Client: The target is a DUF4279 domain-containing protein from Mesorhizobium, possibly just one domain of it. Its sequence is: MTRITAFLSVRSETLAPHEISDLLEMDADRDVIKGSERTPPQLRPKYHGWNISCRFDDYVDLDLAIRELALRLGEKVENLFRLRNHDQVSEICVSVAIAPEHEKIPLFFSRETIAFLGKIGASLDIEYFPE

The starting design is a 78-residue minibinder: METYKGTLYFPDGSTVELKLVKEGDKYTFVGSDEEIHEGLMEIINEDIKKYDLEALEIAKYFKMDYDVALALIKLIKQ

Predicted structure:
């Protein structure tokens, strides 16, 4: 059972997920389509979303989880660097979701991880789920 | 009988309360807005199957409590 998942999300009001994939030269794991009619109006997404993730069955260091996203991007990080100031990109976010845990999980981020987040212009969101 | 409660936050800023009731091995939804509950279940079910989502992803993507997300996975994958 997955204990930690790291996510990288690119959101746009106007760029469809396949257009984001073309610009990044990388396919998403999950697409979100703005205004998708498969949903009731109240549930319709306000943005297109391009998402990838890395899953971990153990409680790994949060730094490692984010570094695995960077490794998955590889050279594509340069495409994301160019995209960060694109006027049609609304947000780039790196998130780490943590399953409920009884033991402490250190909040440490290496210089390399901080530099990576800065390079791609990403916000960092840590979601620790209680219970 | 166990009750799981959570709040879903939609992109327009509105919210819906989810109440999932567990009785033995059975999970059922109860609430005041059945139309939203059905629509939400359809979307979550489709995404779980299409992307093979797990509880952490459900909780993250749909802004719900982890124990509710875990219960939904069990219900959908019965």
């Amino acid at each position: 059972m997955t204990r930690i998942t790291a996510f990288l999300s690119v959101r746009s009001e106007t760029l469809a997920p396949h257009e984001i994939s073309d610009l990044l030269e990388m396919d998403a794991d999950r697409d979100v389509i703005k205004g998708s009619e498969r949903t009731p109006p109240q549930l319709r997404p306000k943005y297109h979303g391009w998402n990838i993730s890395c899953r971990f069955d153990d409680y790994v260091d949060l730094d490692l989880a984010i570094r695995e996203l960077a490794l998955r991007l590889g050279e594509k990080v340069e495409n994301l660097f160019r995209l960060r100031n694109h006027d049609q990109v609304s947000e780039i976010c790196v998130s780490v979701a943590i399953a409920p845990e009884h033991e402490k999980i250190p909040l440490f981020f290496s210089r390399e991880t901080i530099a990576f987040l800065g390079k791609i212009g990403a916000s960092l969101d840590i979601e620790y789920f209680p219970e | 009988m166990e009750t799981y409660k959570g709040t879903l936050y939609f992109p327009d800023g509105s919210t819906v309360e989810l109440k999932l009731v567990k009785e033995g091995d059975k999970y059922t939804f109860v609430g005041s807005d059945e139309e939203i509950h059905e629509g939400l279940m359809e979307i979550i079910n489709e995404d779980i199957k299409k992307y093979d989502l797990e509880a952490l992803e459900i909780a993250k993507y749909f802004k719900m409590d982890y124990d509710v997300a875990l219960a939904l996975i069990k219900l959908i994958k019965q």

What is the site like?

Consultant: It spans several target strands and their loops. Target Phe7, Ala97, Ile98, Ala99 and Phe129 offer nonpolar surface to the binder's second helix, with acidic Asp125 and Glu127 nearby. Target Arg30, Arg38 and Arg55 meet acidic binder residues, while the loop bearing target Gln42 and Leu43 meets the binder's first strand and helix. All structures and binding effects here come from computer modelling, not measurement.

Client: Call the running best design the template. What does Ser14Gln, in the binder's second strand, do in the first trial?

Consultant: Predicted binding is essentially unchanged. Both polar side chains only graze target Gln42, so the extra length seems to add little. The template keeps serine.

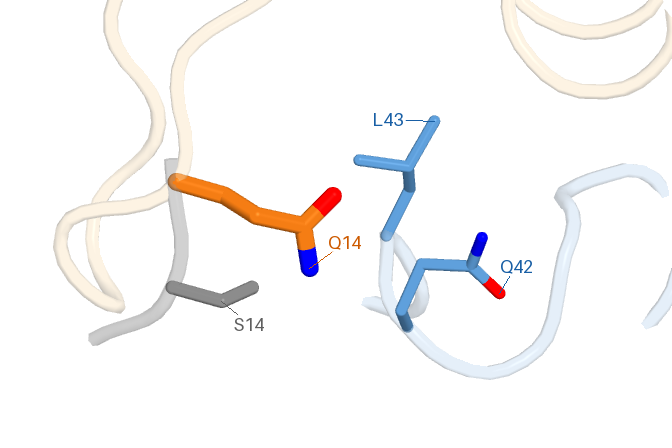
Ser14Gln beside target Gln42 and Leu43, with the old side chain gray, the new one orange and target residues blue. Each close-up shows one of several predicted models, with close polar atoms joined by dashes; the text goes by what most predictions agree on, which may be fewer bonds.

Client: What about Gly39Trp in the first helix, with Ala59Lys and Tyr61Asp in the second?

Consultant: Predicted affinity falls sharply. In the template, Gly39 skims target Pro40 and Leu43, Ala59 rests against target Phe129, and Tyr61 lies on target Phe7 and Arg30. The variant cannot be placed reliably. Added bulk or charge against nonpolar surface could be responsible, but the mutations cannot be judged separately.

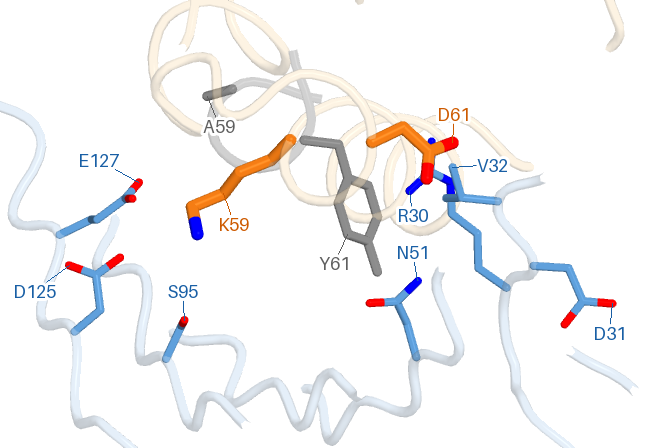
Tyr61Asp and Ala59Lys overlaid on the template's pose, near target Arg30, Asp31, Asp125 and Glu127.

Client: And Tyr61Phe alone?

Consultant: Predicted binding is improved, and this becomes the template. The ring still meets target Phe7 and Arg30, suggesting that the hydroxyl is dispensable. Elsewhere, binder Glu54 gains a hydrogen bond to the backbone of target Thr2, while binder Asp47 loses its salt bridge to target Arg30.

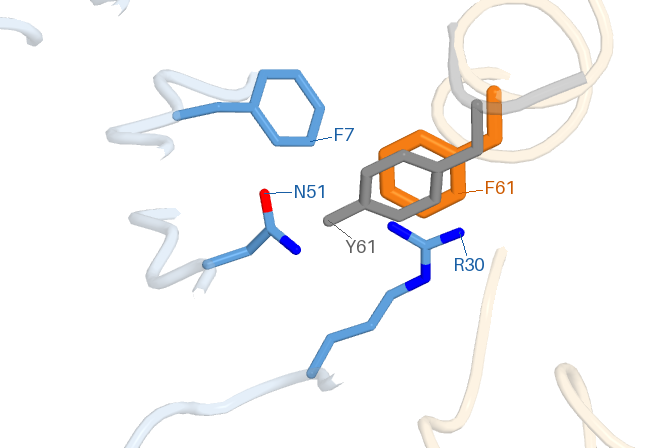
Tyr61Phe with target Phe7, Arg30 and Asn51.

Client: How does Ala59Leu fare in the second helix?

Consultant: It is a much poorer predicted binder, so alanine stays. The methyl group fits against target Phe129, whereas leucine yields no dependable pose. The likely lesson is that this spot lacks room for a larger side chain, even a nonpolar one.

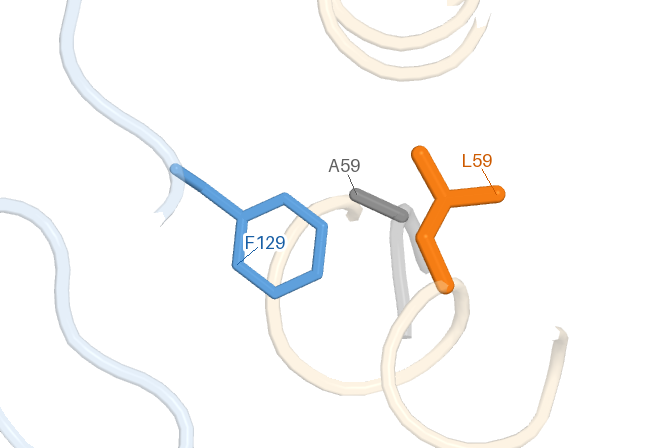
Ala59Leu next to target Phe129.

Client: The next trial combines the loop mutations Asp12Glu and Glu54Leu with Phe61Leu.

Consultant: The predicted effect is strongly negative. Binder Asp12 only brushes target Gln42 and Lys46, but Glu54 hydrogen-bonds to target Thr2, which a leucine side chain cannot do. Phe61Leu also removes the ring lying on target Phe7 and Arg30. Either loss might matter, though the variant's placement is too uncertain to inspect.

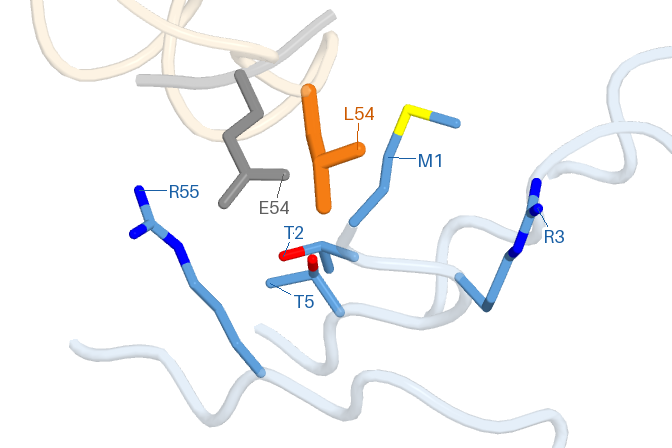
Glu54Leu superimposed on the template's pose, with target Met1, Thr2, Arg3, Thr5 and Arg55.

Client: Suppose Asp12Glu and Glu54Leu come with Ala59Gly instead?

Consultant: Predicted affinity again decreases greatly, with no trustworthy pose. Glycine removes the methyl touching target Phe129 and tends to loosen helices. Binder Phe61 is intact here, which casts suspicion on the shared loop mutations without proving them responsible.

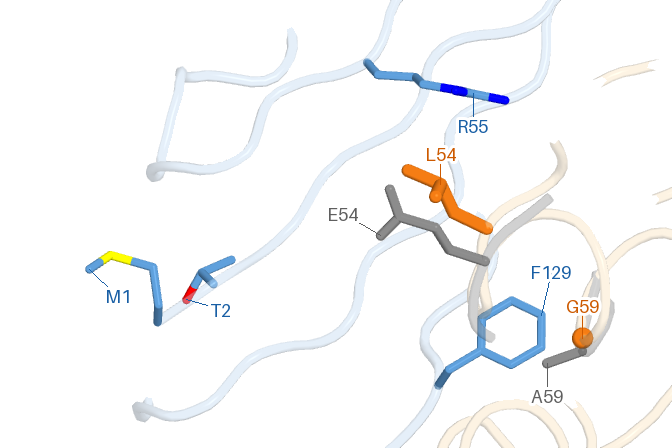
Glu54Leu and Ala59Gly with target Met1, Thr2, Arg55 and Phe129.

Client: What of Asp12Gln and Glu54Tyr, plus Leu40Thr in the first helix?

Consultant: Predicted binding is severely reduced. Binder Asp12 and Leu40 make only marginal contact, the latter with target Thr39 and Leu43. Tyrosine puts a bulky neutral ring where glutamate bonds to target Thr2. That may fit badly, but the combined mutations and unresolved pose leave the cause open.

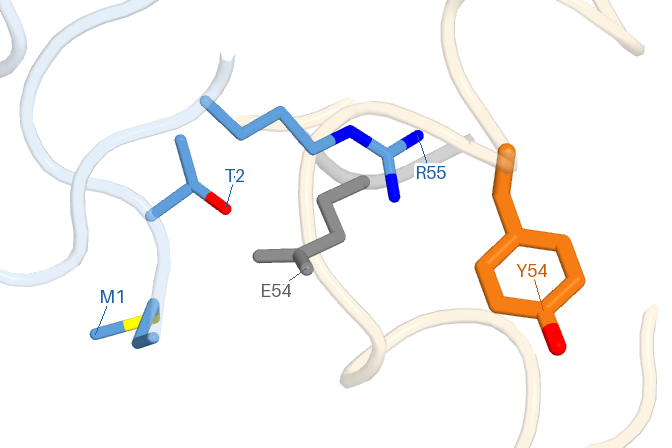
Glu54Tyr laid onto the template's pose, near target Met1, Thr2 and Arg55.

Client: Consider Asp52Trp in the loop, Leu56Tyr in the second helix and Tyr66Ile in the third.

Consultant: This is a far poorer predicted binder. In the template, Asp52 forms a salt bridge with target Arg55, Leu56 nestles among target Ile4, Ala97, Ile98, Ala99 and Phe129, and Tyr66 covers target Ala99, Pro100 and Phe129. Removing a charge pair while reshaping that nonpolar fit plausibly explains why no convincing pose emerges.

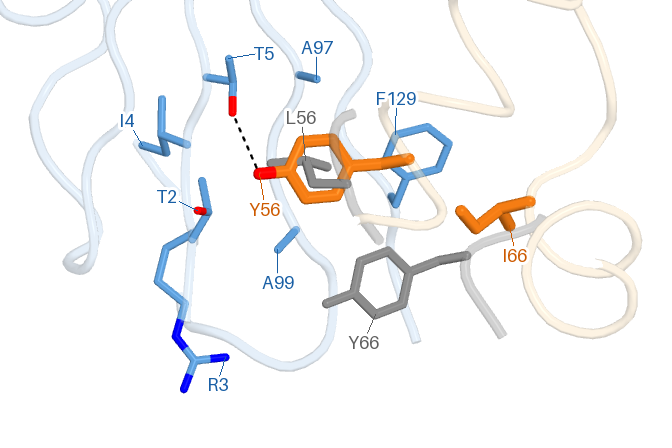
Leu56Tyr and Tyr66Ile with target Ile4, Ala97, Ala99 and Phe129.

Client: And Phe10Ala in the first strand, with Asp47Gln and Tyr51Gln in the first helix?

Consultant: Predicted affinity decreases, so the template stands. Binder Ala10 keeps target Gln42 but loses the ring's contacts with target Pro40 and Leu43. Binder Gln51 keeps target Arg30 but loses Asp29. Although binder Gln47 gains a hydrogen bond to target Arg30, binder Asp52 loses its salt bridge to target Arg55. The losses seem to outweigh the gain.

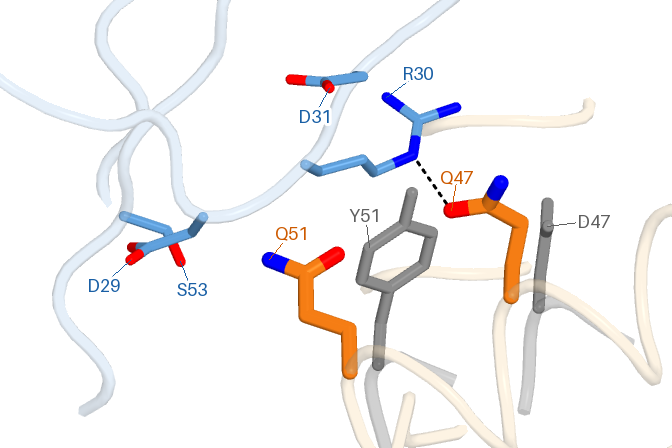
Tyr51Gln and Asp47Gln with target Asp29, Arg30, Asp31 and Ser53.

Client: What does Ile43Gln do in the binder's first helix?

Consultant: Predicted affinity holds about level, and isoleucine stays. Either side chain leans on target Arg38, so this position appears to tolerate polarity. Binder Phe62 gains contact with target Leu43, while binder Pro11 loses target Lys46.

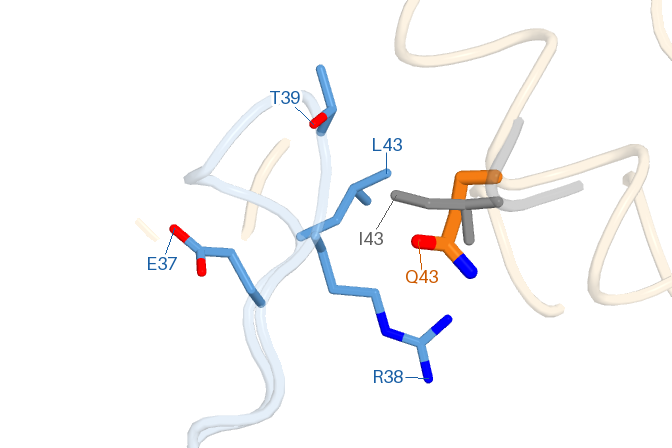
Ile43Gln among target Glu37, Arg38, Thr39 and Leu43.

Client: How about Phe10Leu and Tyr51Phe, with the loop mutation Asp65Asn?

Consultant: Predicted affinity rises, and all three enter the template. Binder Phe51 lies against target Arg30 and Asp31, where tyrosine meets Asp29 and Arg30. Binder Leu10 only grazes target Gln42 and Leu43, and Asn65 newly brushes target Phe129. Binder Asp47 regains its salt bridge to target Arg30, and binder Pro11 and Glu35 settle against target Arg44 and Pro40, respectively. The benefit may lie in this wider adjustment, with no single mutation isolated.

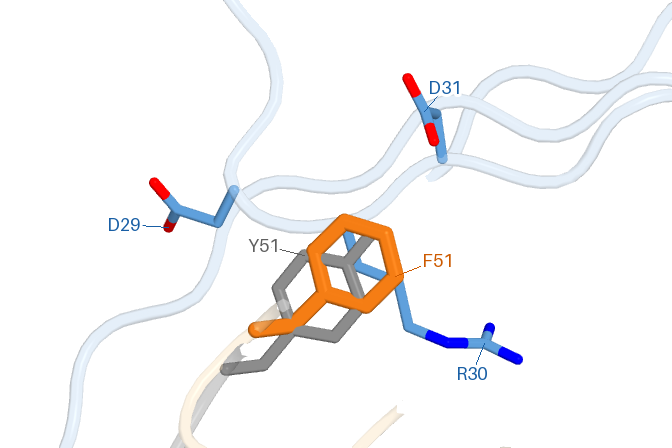
Tyr51Phe beside target Asp29, Arg30 and Asp31.

Client: What happens with Glu35Arg, in the first helix?

Consultant: Predicted binding is greatly reduced. Glutamate rests on target Pro40, which arginine hardly reaches, and binder Leu53 and Leu56 lose contact with target Arg30 and Thr2, respectively. A positive charge may be unwelcome near the loop carrying target Arg38, Arg44 and Lys46, even though binder Glu46 gains a salt bridge to target Arg38.

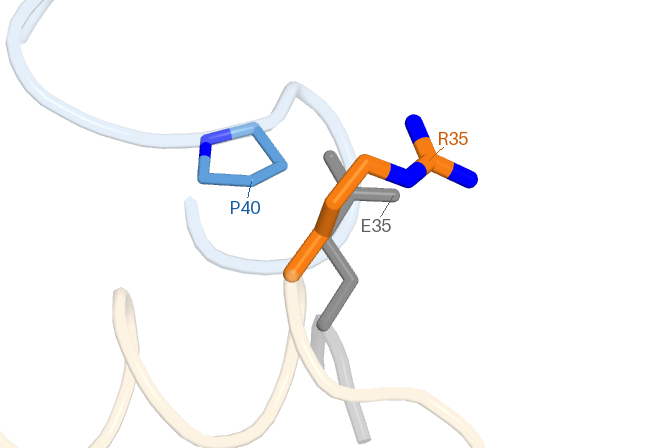
Glu35Arg near target Pro40.

Client: And Lys60Ile, in the second helix?

Consultant: Predicted affinity falls steeply. Lysine lays its hydrocarbon stem on target Phe7, while its charged tip hydrogen-bonds to target Ser95 and pairs with target Asp125. Isoleucine offers neither that reach nor that charge, probably explaining why the variant has no reliable pose.

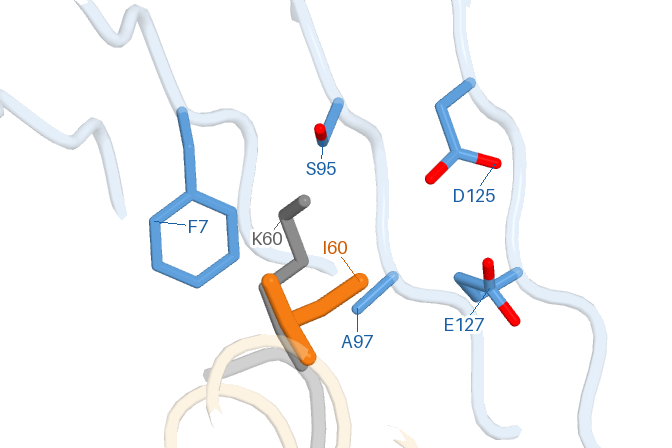
Lys60Ile with target Phe7, Ser95, Ala97, Asp125 and Glu127.

Client: What about Ile36Asp, in the first helix?

Consultant: The predicted effect is large and negative. Isoleucine sits against target Pro40, whereas aspartate merely skims target Gln42, and neighboring binder Glu35 loses the proline too. New contacts with target Leu43 and Arg38 do not compensate, suggesting that the proline ring favors a nonpolar partner here.

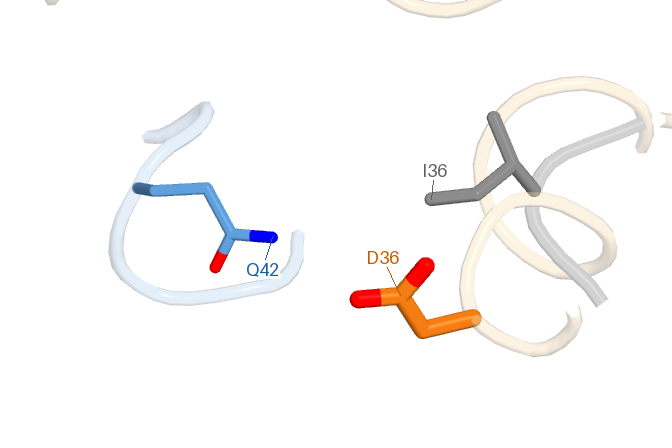
Ile36Asp near target Gln42, with the old binder overlaid on the new pose.

Client: How does the loop mutation Asp12Leu do alone?

Consultant: It makes a much poorer predicted binder. Both residues have only glancing contact with target Gln42 and Lys46, so local contacts do not explain it. Farther away, binder Lys60 loses its hydrogen bond to target Ser95 and binder Leu53 loses target Arg30, hinting at an indirect effect.

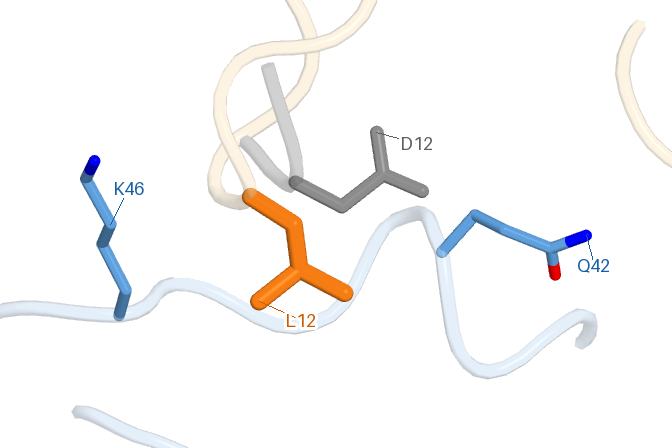
Asp12Leu beside target Gln42 and Lys46.

Client: And Glu35Tyr, back in the first helix?

Consultant: Predicted affinity decreases, though less than with arginine. Tyrosine keeps contact with target Pro40 and adds Thr39, so more contact is not necessarily better. Both replacements remove a negative charge, which may suit this basic target loop.

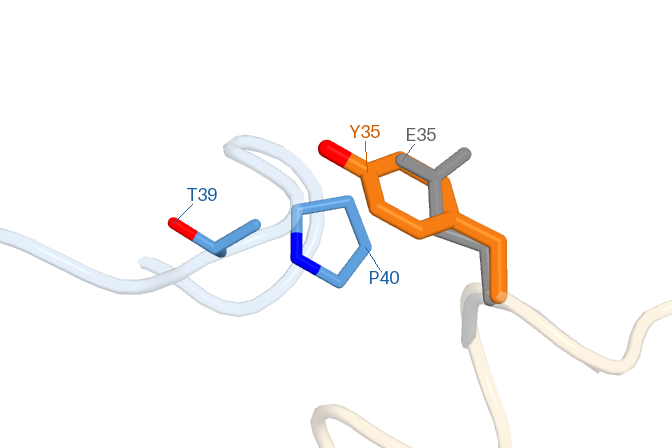
Glu35Tyr with target Thr39 and Pro40.

Client: What comes of Asp52Gln, Glu54Ser and Leu56Ser together?

Consultant: Predicted binding is reduced by a wide margin. Both binder loop positions lose their salt bridges to target Arg55, and Ser54 touches target Thr2 without the hydrogen bond. Binder Ser56 retains only target Phe129 from leucine's broad patch. Lost charge pairing and lost nonpolar burial could both contribute.

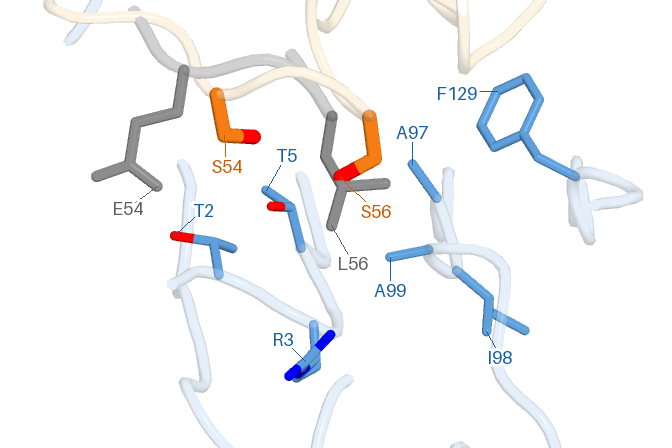
Leu56Ser and Glu54Ser with target Thr2, Ala97, Ile98, Ala99 and Phe129.

Client: What about the loop mutation Pro11Ile, with Leu40Ile and Leu56Ile?

Consultant: Predicted affinity falls a long way, and the template stays. Binder Ile11 adds target Lys46 to proline's contacts, and position 40 still scarcely meets target Leu43. Binder Ile56 loses target Arg3, Ile4 and Thr5. Isoleucine branches closer to the backbone and may fill this space less well, though the other mutations could share the blame.

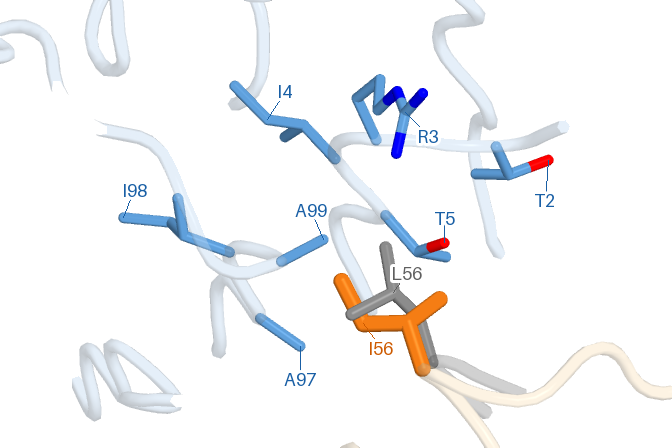
Leu56Ile among target Thr2, Arg3, Ile4, Thr5, Ala97, Ile98 and Ala99.

Client: And Ile43Leu and Lys50Arg in the first helix, with Asp67Ser in the third?

Consultant: Predicted affinity increases, and all three are kept. Binder Leu43 stays on target Arg38 but loses isoleucine's contact with target Leu43. Binder Arg50 forms a salt bridge with target Asp31, which lysine only brushes. Binder Ser67 hydrogen-bonds to the backbone of target Glu131 through both its backbone and side chain, where aspartate has no consistent contact. These polar links plausibly help, but their contributions are not separated.

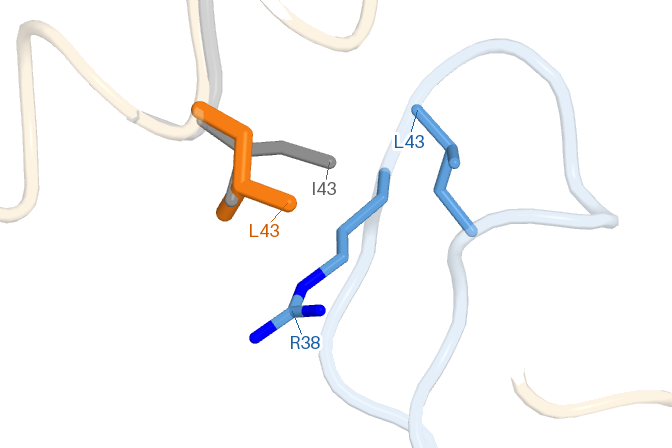
Ile43Leu beside target Arg38 and Leu43.

Client: Which design is best overall?

Consultant: That one, a far better predicted binder than the start, with a confidently modelled interface. It carries Phe10Leu, Ile43Leu, Lys50Arg, Tyr51Phe, Tyr61Phe, Asp65Asn and Asp67Ser. Its sequence is: METYKGTLYLPDGSTVELKLVKEGDKYTFVGSDEEIHEGLMELINEDIKRFDLEALEIAKFFKMNYSVALALIKLIKQ

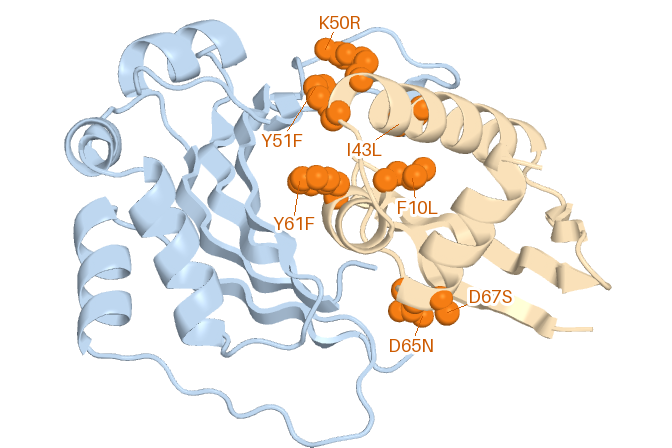
The whole final complex, with the target pale blue, the binder pale orange and side chains that differ from the start as orange spheres.

Client: So what does this target want from a binder?

Consultant: The predictions favor a closely fitted nonpolar center: binder Leu56 against the patch around target Ile4, Ala97 and Phe129, a small Ala59 beside that phenylalanine, and binder Phe61 on target Phe7 and Arg30. Binder Tyr66 extends the cover to target Pro100, and a nonpolar Ile36 suits target Pro40.

Around that center, they favor matched charges. Binder Lys60 reaches target Ser95, Asp125 and Glu127, while acidic binder residues 52, 54 and 57 surround target Arg55, and binder Asp47 pairs with target Arg30. Binder Arg50 and Phe51 near target Asp31, and binder Ser67 at target Glu131, are favored too, though only as parts of combinations. Binder positions 14 and 43 appear more forgiving.

The predictions argue against enlarging binder Ala59, replacing Lys60 with a nonpolar residue, putting an acid at position 36, or giving up Asp12 and Glu35, however peripheral they look. With less certainty, they also disfavor reshaping binder Leu56 or removing the acids that face target Arg55.